# Shaping a minibinder for the SAM domain of mouse ephrin type-A receptor 8

The site on the SAM domain of mouse ephrin type-A receptor 8 poses a mixed chemical problem. Exposed leucine and methionine side chains lie among lysines and arginines, where a loop runs into a helix. A binder has to cover the nonpolar surface while compensating the polar groups that it cuts off from water. All structures and binding effects described here are computed, and none has been measured.

Target sequence: NGDLTVGDWLDSIRMGRYRDHFAAGGYSSLGMVLRMNAQDVRALGITLMGHQKKILGSIQTMRAQ

Starting minibinder, 87 residues: SEDLTAEEVKEEFASLYDSAAKALALKKAGKAPLIADYDLMVFEMLKTKEGIAKMRKEQLAAFRKTGVPDGEKILDEFIARIEKLLA

Computed backbone of the complex, before any changes:
């Protein structure tokens, strides 16, 4: 139940278009995603600022759980 | 679907404006360590004319690729608000 994939997580926040960006960056597990900061997200080539904020906000929410 | 609507883009920019405004307020109050990571990122990117120009170019390219209705108008309205806030 706690084994949500990176792709499943991205779909849950309507950011599935970035599956390949995360894969290319080597982020193969949510554990790795949970440790990302803003600089790490930008380094994936995600240029839309609203999307960067949605992704980072979701990471912060997941950390608090 | 994954396509962006004009309404979603407006909401995202309103949220980004709020991030910049919160960062500015905390900085002015001498409380910079309390600024959330993503609020600081937004503030740092948008605090200079050079950062705004780079953001505009990147966002327009992304909007044209995705086909966001009225994307340029929405973006320029956001930029006007940011410049007024951070000028």
């Amino acid at each position: 139940n706690g084994d949500l994939t990176v792709g499943d997580w991205l779909d849950s926040i309507r950011m599935g278009r970035y599956r390949d960006h995360f894969a290319a960056g080597g982020y193969s597990s949510l554990g790795m995603v949970l440790r990302m900061n803003a600089q790490d997200v930008r380094a994936l080539g995600i240029t839309l600022m609203g999307h960067q904020k949605k992704i980072l906000g979701s990471i912060q929410t997941m950390r608090a759980q | 679907s994954e396509d962006l609507t004009a309404e979603e883009v407006k909401e995202e920019f309103a949220s980004l404006y709020d991030s910049a405004a919160k960062a500015l307020a905390l900085k002015k109050a001498g409380k910079a360590p309390l600024i959330a990571d993503y609020d600081l990122m937004v503030f740092e990117m948008l605090k200079t004319k050079e950062g705004i120009a780079k953001m505009r170019k990147e966002q327009l390219a992304a909007f044209r690729k995705t086909g966001v209705p009225d994307g340029e108008k929405i973006l320029d309205e956001f930029i006007a608000r940011i410049e007024k806030l951070l000028a």

Each variant is built on and compared with the template, meaning the best design so far. Mutations always refer to the binder, and target residues are labelled as such.

## The rim and the polar contacts

The first variant is D3K/D37E/E58S. In the starting binder, D3 in the N-terminal loop grazes target R17, D37 in helix 2 hydrogen-bonds to the backbone of target A38, and E58 in helix 3 has no lasting contact. The modelled interaction gets stronger, and this variant becomes the template. E37 now brushes target N37, A38 and Q60, K3 and S58 hold no steady contact, and binder Q59 gains packing against target M49. These contacts do not clearly explain the gain, and no single mutation can take the credit.

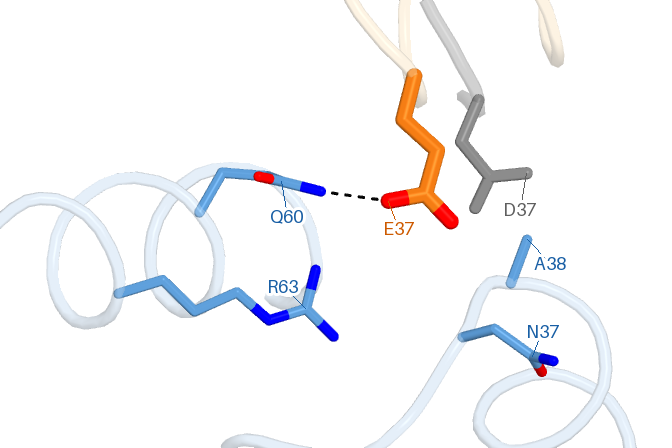
D37E beside target N37, A38, Q60 and R63, with the old side chain in gray, the new one in orange and target residues in blue. The close-ups each come from a single predicted structure, whose polar contacts are dashed; a bond that most other predictions lack is treated as absent in the text.

S19T adds a methyl group to a helix 1 serine that hydrogen-bonds to target K53. The variant is expected to be a weaker binder, and its placement on the target is uncertain. Threonine keeps the hydroxyl, so the cost may come from its extra bulk or its poorer fit to a helix.

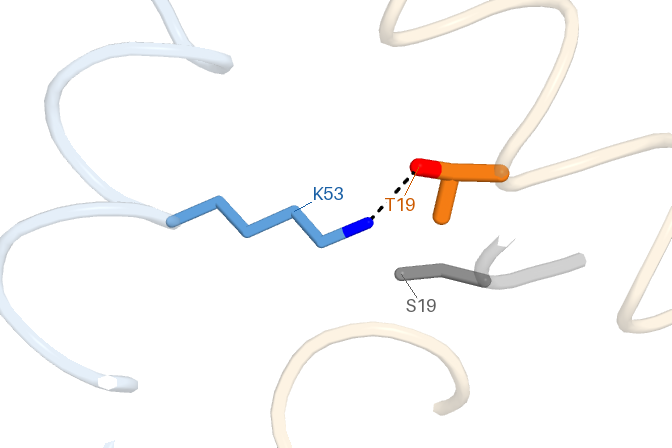
S19T shown with target K53.

Q59M replaces a helix 3 glutamine that hydrogen-bonds to the backbone of target T47 and M49 and rests against target L48 and M49. The modelled interaction weakens, and no reliable bound arrangement emerges. Methionine is similar in length and might suit the nonpolar neighbours, but it lacks the amide that probably secures the target backbone.

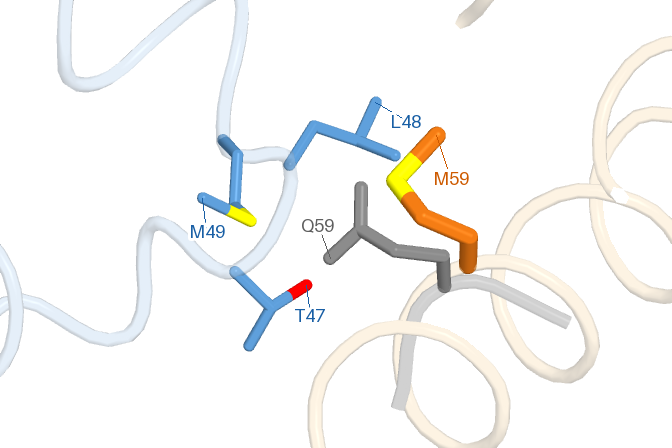
Q59M overlaid on the template complex, with target T47, L48 and M49.

E2K reverses a charge in the N-terminal loop, where E2 has a backbone hydrogen bond with target R17. Predicted binding is far weaker, and the complex is too uncertain for its contacts to be read. A backbone bond needs no particular side chain, so repulsion between lysine and the arginine is a plausible cause, especially with binder K3 next door.

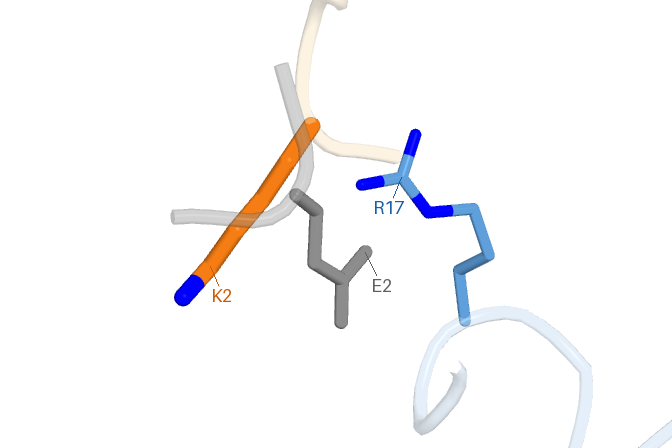
E2K overlaid on the template complex, beside target R17.

In helix 1, S15E changes a serine that has both backbone and side-chain hydrogen bonding with target K53. The modelled interaction becomes much weaker, with no dependable binding geometry. Although an acid beside a lysine looks attractive, glutamate may simply be too large where this helix approaches the target.

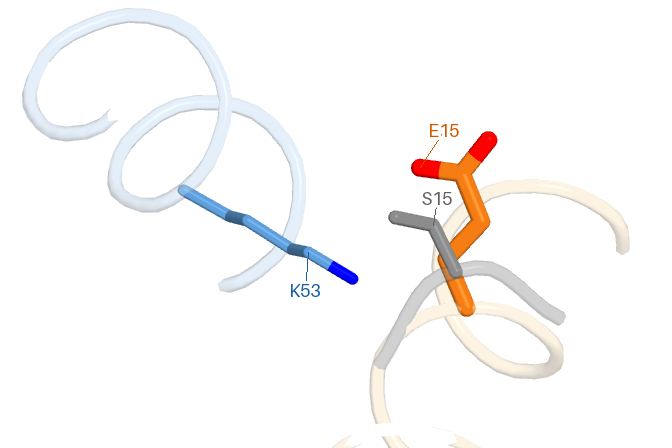
S15E shown with target K53.

E2D shortens the loop residue whose contact is the backbone hydrogen bond with target R17. Predicted binding is essentially unchanged, and the template keeps E2. Aspartate preserves the bond and also lies against the arginine. Taken with E2K, this suggests that charge matters more than length here.

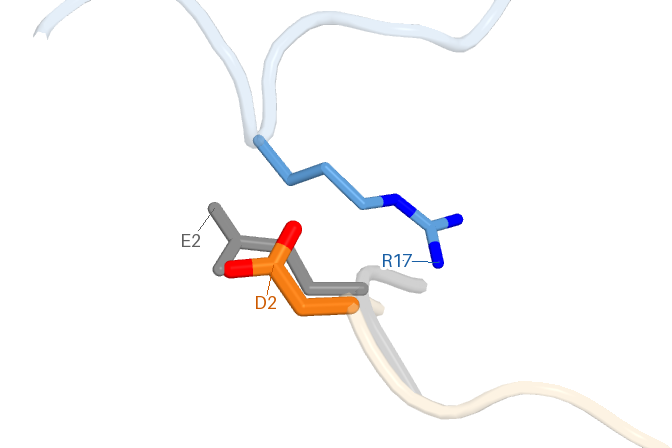
E2D shown with target R17.

E37Y puts an aromatic ring in helix 2, where glutamate only skims target N37, A38 and Q60. A weaker binder is expected, and its position on the target is unresolved. The light contacts of E37 explain little, though this partly polar rim may offer no good seat for a ring.

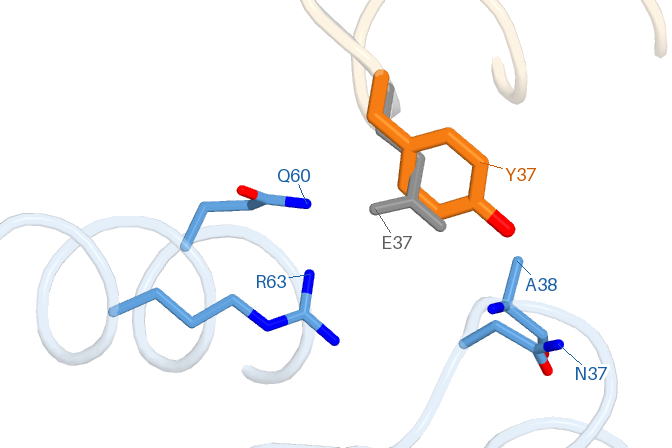
E37Y overlaid on the template complex, near target N37, A38, Q60 and R63.

## Helix 3 and the target loop

A62Q enlarges a helix 3 alanine that sits against target L48. The modelled interaction gets weaker, leaving no trustworthy picture of the complex. A methyl group probably lets the helix lie close to the leucine, whereas a longer, polar side chain would crowd it.

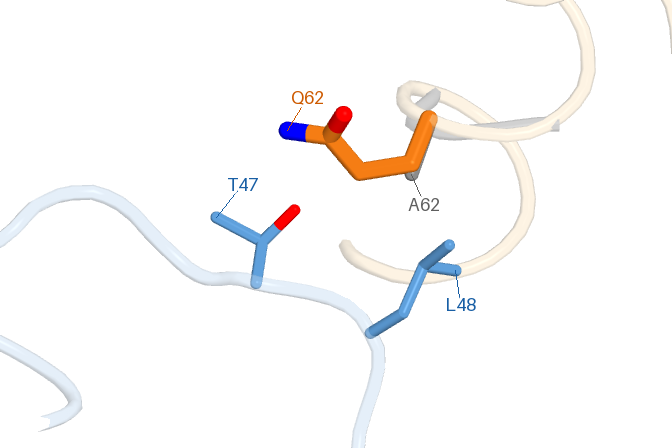
A62Q overlaid on the template complex, with target T47 and L48.

Q59Y returns to the glutamine that bonds to the backbone of target T47 and M49. This variant is predicted to bind more weakly, and its contacts cannot be assigned. Tyrosine can form hydrogen bonds, but a hydroxyl at the end of a rigid ring is unlikely to reproduce the donor and acceptor geometry of an amide.

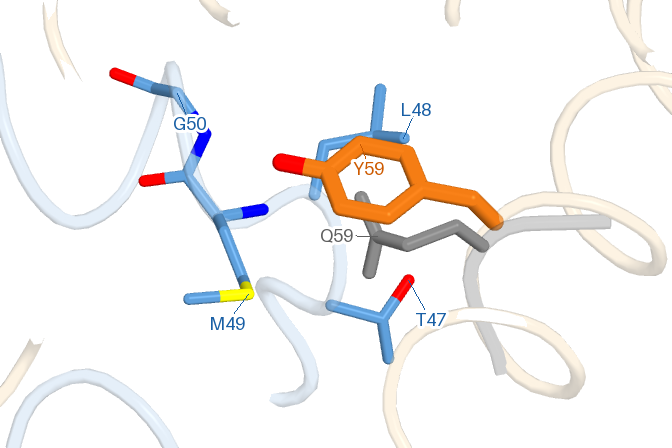
Q59Y overlaid on the template complex, with target T47, L48, M49 and G50.

## Helix 1 and the surrounding contacts

E12D shortens a helix 1 acid that lies against target G50, hydrogen-bonds to target H51 and forms a salt bridge with target K54. The modelled interaction strengthens, so D12 enters the template. Aspartate keeps the glycine contact and the salt bridge but loses the bond to the histidine. The contacts alone do not account for the gain; perhaps the shorter side chain gives up less flexibility to hold the same charge pair.

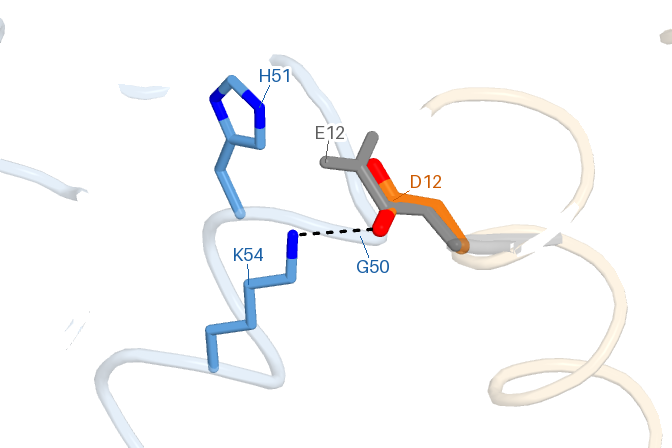
E12D shown with target G50, H51 and K54.

S19Y/E37S/Q59F alters all three helices. In the template, S19 bonds to target K53, E37 lightly touches target N37, A38 and R63, and Q59 holds the backbone of target T47 and M49. The result is expected to be a far weaker binder, with no well-defined complex. Losing the amide at 59 and crowding position 19 would both fit the earlier single mutations, but their shares cannot be separated from that of E37S.

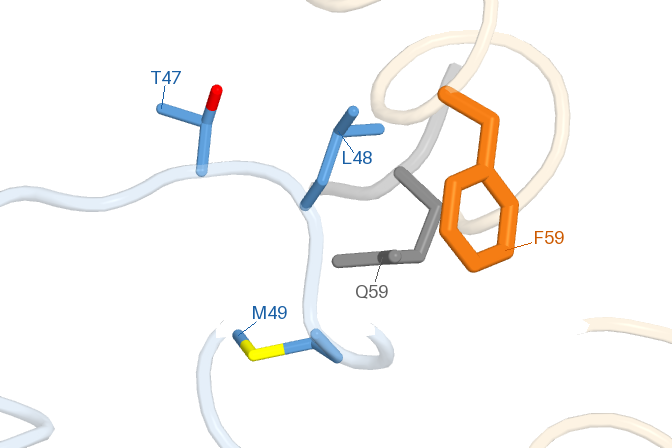
Q59F, from S19Y/E37S/Q59F, shown with target T47, L48 and M49.

L4Y/E37S/A62L combines the same rim mutation with two enlargements. L4 in the binder's loop rests on target R17 and H51, and A62 lies by target L48. The modelled interaction weakens sharply, and the binder cannot be placed reliably. Crowding at position 62 would agree with A62Q, although any of the three mutations could contribute.

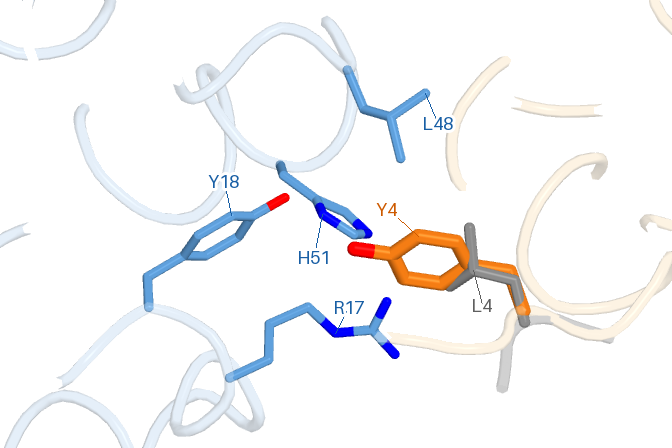
L4Y overlaid on the template complex, with target R17, Y18, L48 and H51.

Y17L changes a helix 1 tyrosine that has no persistent contact with the target. Predicted binding is weaker. Leucine makes no steady contact either, yet binder L4 moves from target R17 and H51 to L48, and binder M45 leaves target M49. Meanwhile, binder D39 gains a salt bridge to target K53, and binder M41 meets target R42. The effect looks indirect, perhaps arising from how the binder's own helices fit together.

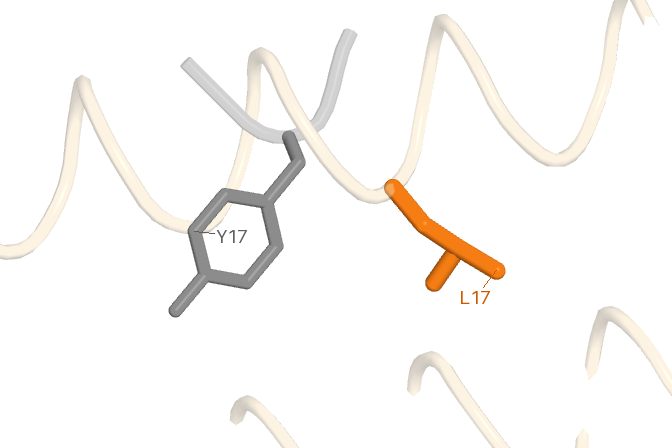
Y17L, with no target residue close enough to be drawn.

Q59K puts a charged amine in place of the amide that bonds to the backbone of target T47 and M49. The variant is expected to be a weaker binder. Lysine keeps the bond to target T47 but loses the one to M49, along with the packing on L48 and M49. The binder shifts: its L4 moves from target R17 and H51 to T47 and L48, and its D12 leaves target G50. Lysine can donate hydrogen bonds but cannot accept them, which supports the idea that this site needs both halves of the amide.

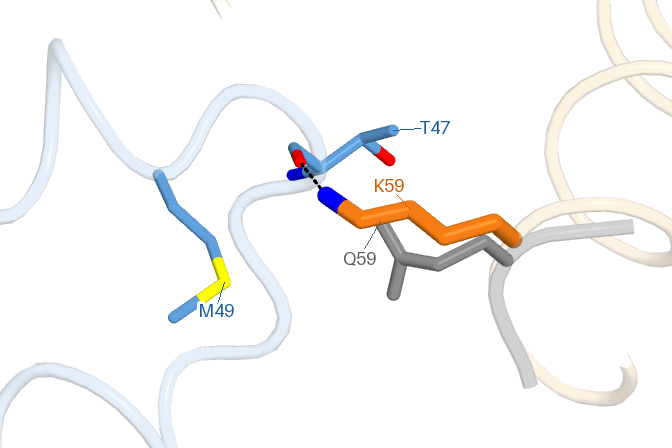
Q59K with target T47 and M49, the template binder overlaid on the variant complex.

S15T adds a methyl group to the serine at 15, a hydrogen-bond partner of target K53. The modelled interaction gets weaker. Threonine only grazes target G50 and K53, binder D12 loses its salt bridge to target K54, and binder L4 again slides to target T47 and L48. As with S15E, the likely problem is a lack of room.

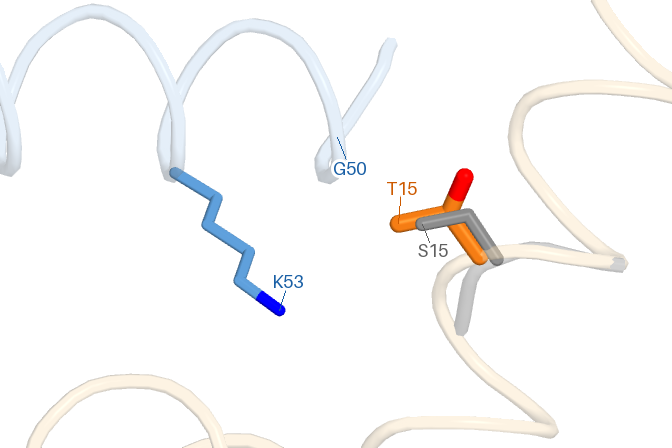
S15T with target G50 and K53, the template binder overlaid on the variant complex.

L16W enlarges a helix 1 leucine that nestles against target M49, G50 and K53. A much weaker binder is predicted, with no credible docking arrangement. Leucine probably fills the space between the methionine and the lysine's hydrocarbon stem, and an indole ring may force the surfaces apart.

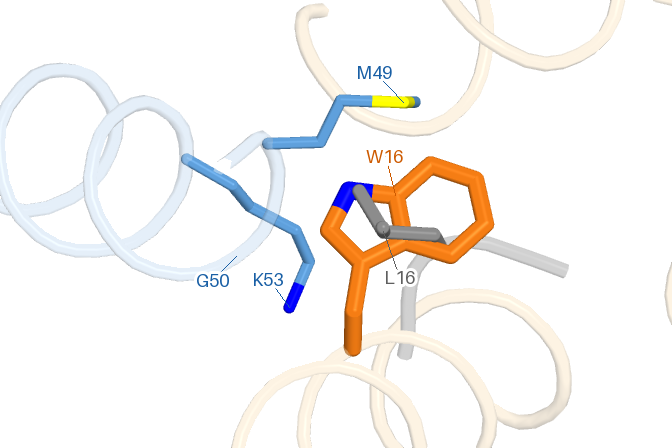
L16W shown with target M49, G50 and K53.

## Around the target's threonine and basic side chains

S58E restores the starting glutamate in helix 3, where serine has no stable target contact. The modelled interaction gets stronger, and E58 is carried forward. It now lies against target T47, while binder L4 loses target R17 and H51 and binder Q59 loses target L48. Longer reach and a greater preference for helices may both help. The result also suggests that E58S was not the source of the first variant's gain, though the background has since changed.

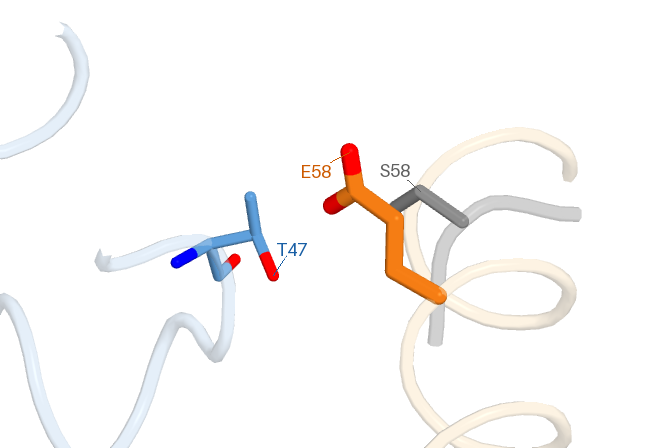
S58E shown with target T47.

Farther along helix 3, T66E replaces a threonine with no regular partner on the target. This variant is expected to be a stronger binder and becomes the template. E66 forms a salt bridge with target R17. Binder L4 regains target R17 and H51, binder E37 gains a backbone hydrogen bond with target Q60, and binder M45 loses target M49. The new charge pair probably extends the interface and may steady the arginine beside the binder's loop.

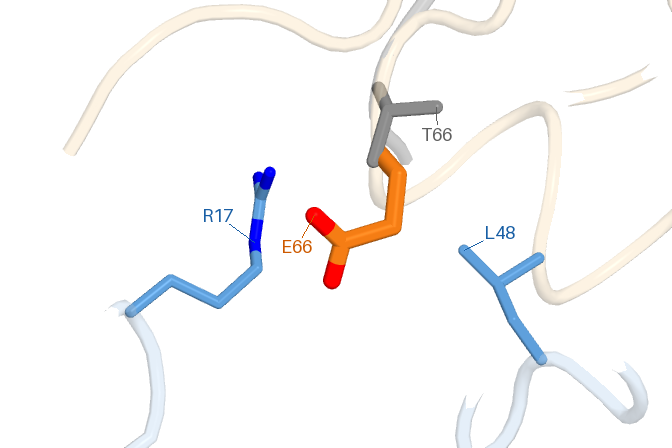
T66E with target R17 and L48, the preceding binder overlaid on the variant complex.

S19D places an acid where serine hydrogen-bonds to target K53. The modelled interaction weakens, so S19 stays. Aspartate does form a salt bridge with the lysine, and binder M45 regains target M49, but binder A62 loses target T47. The charge pair may not repay the cost of fitting and dehydrating a carboxylate here. With S19T, this points to a preference for a small, unbranched side chain.

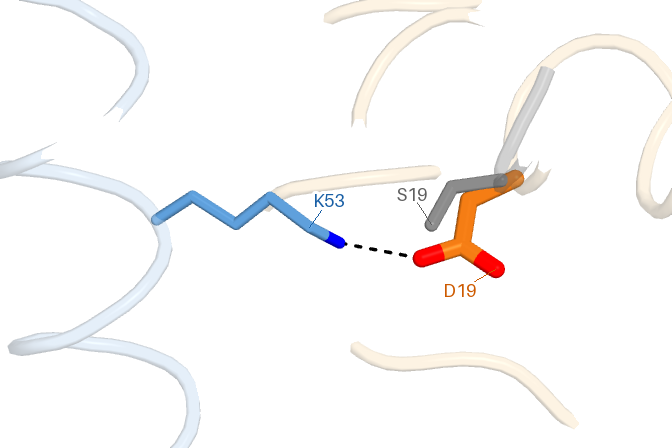
S19D shown with target K53.

## The whole interface

The best design is the template made by T66E. It carries D3K/E12D/D37E/T66E relative to the start and is expected to be a far stronger binder, with a confidently predicted interface.

Final sequence: SEKLTAEEVKEDFASLYDSAAKALALKKAGKAPLIAEYDLMVFEMLKTKEGIAKMRKEQLAAFRKEGVPDGEKILDEFIARIEKLLA

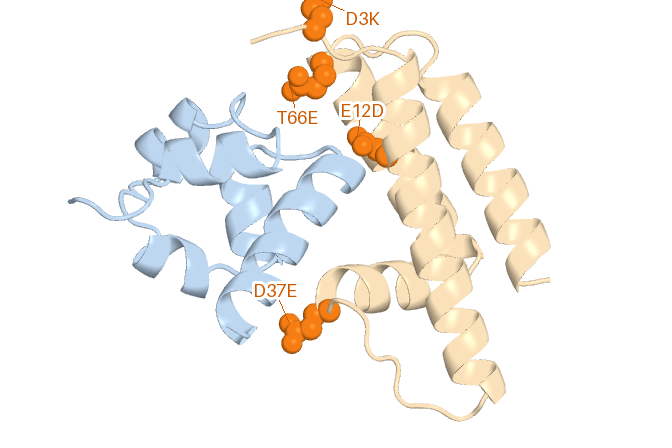
The whole final complex, with the target in pale blue, the binder in pale orange and side chains that differ from the start as orange spheres.

The predictions favor a close-fitting nonpolar centre, with binder L16, V42 and M55 on target M49, and binder A62 and F63 on target L48. Within it, position 59 prefers glutamine, which bonds to the target backbone and outperforms methionine, tyrosine and lysine. Binder Y38 and D39 also engage the target helix around K53, though neither is varied here.

Around that centre, the models favor acids facing the target's basic residues: aspartate at 12 for target K54, and glutamate at 66 and either acid at 2 for target R17. They also prefer glutamate to serine at 58, and tyrosine to leucine at 17. Serine is favored at 19 and at 15, although S15 is not among the final model's steady contacts. The changes to avoid, by these predictions, are a positive charge at 2, added bulk at 15, 16, 19 or 62, tyrosine at 37, and acids at 15 or 19, even with a target lysine within reach.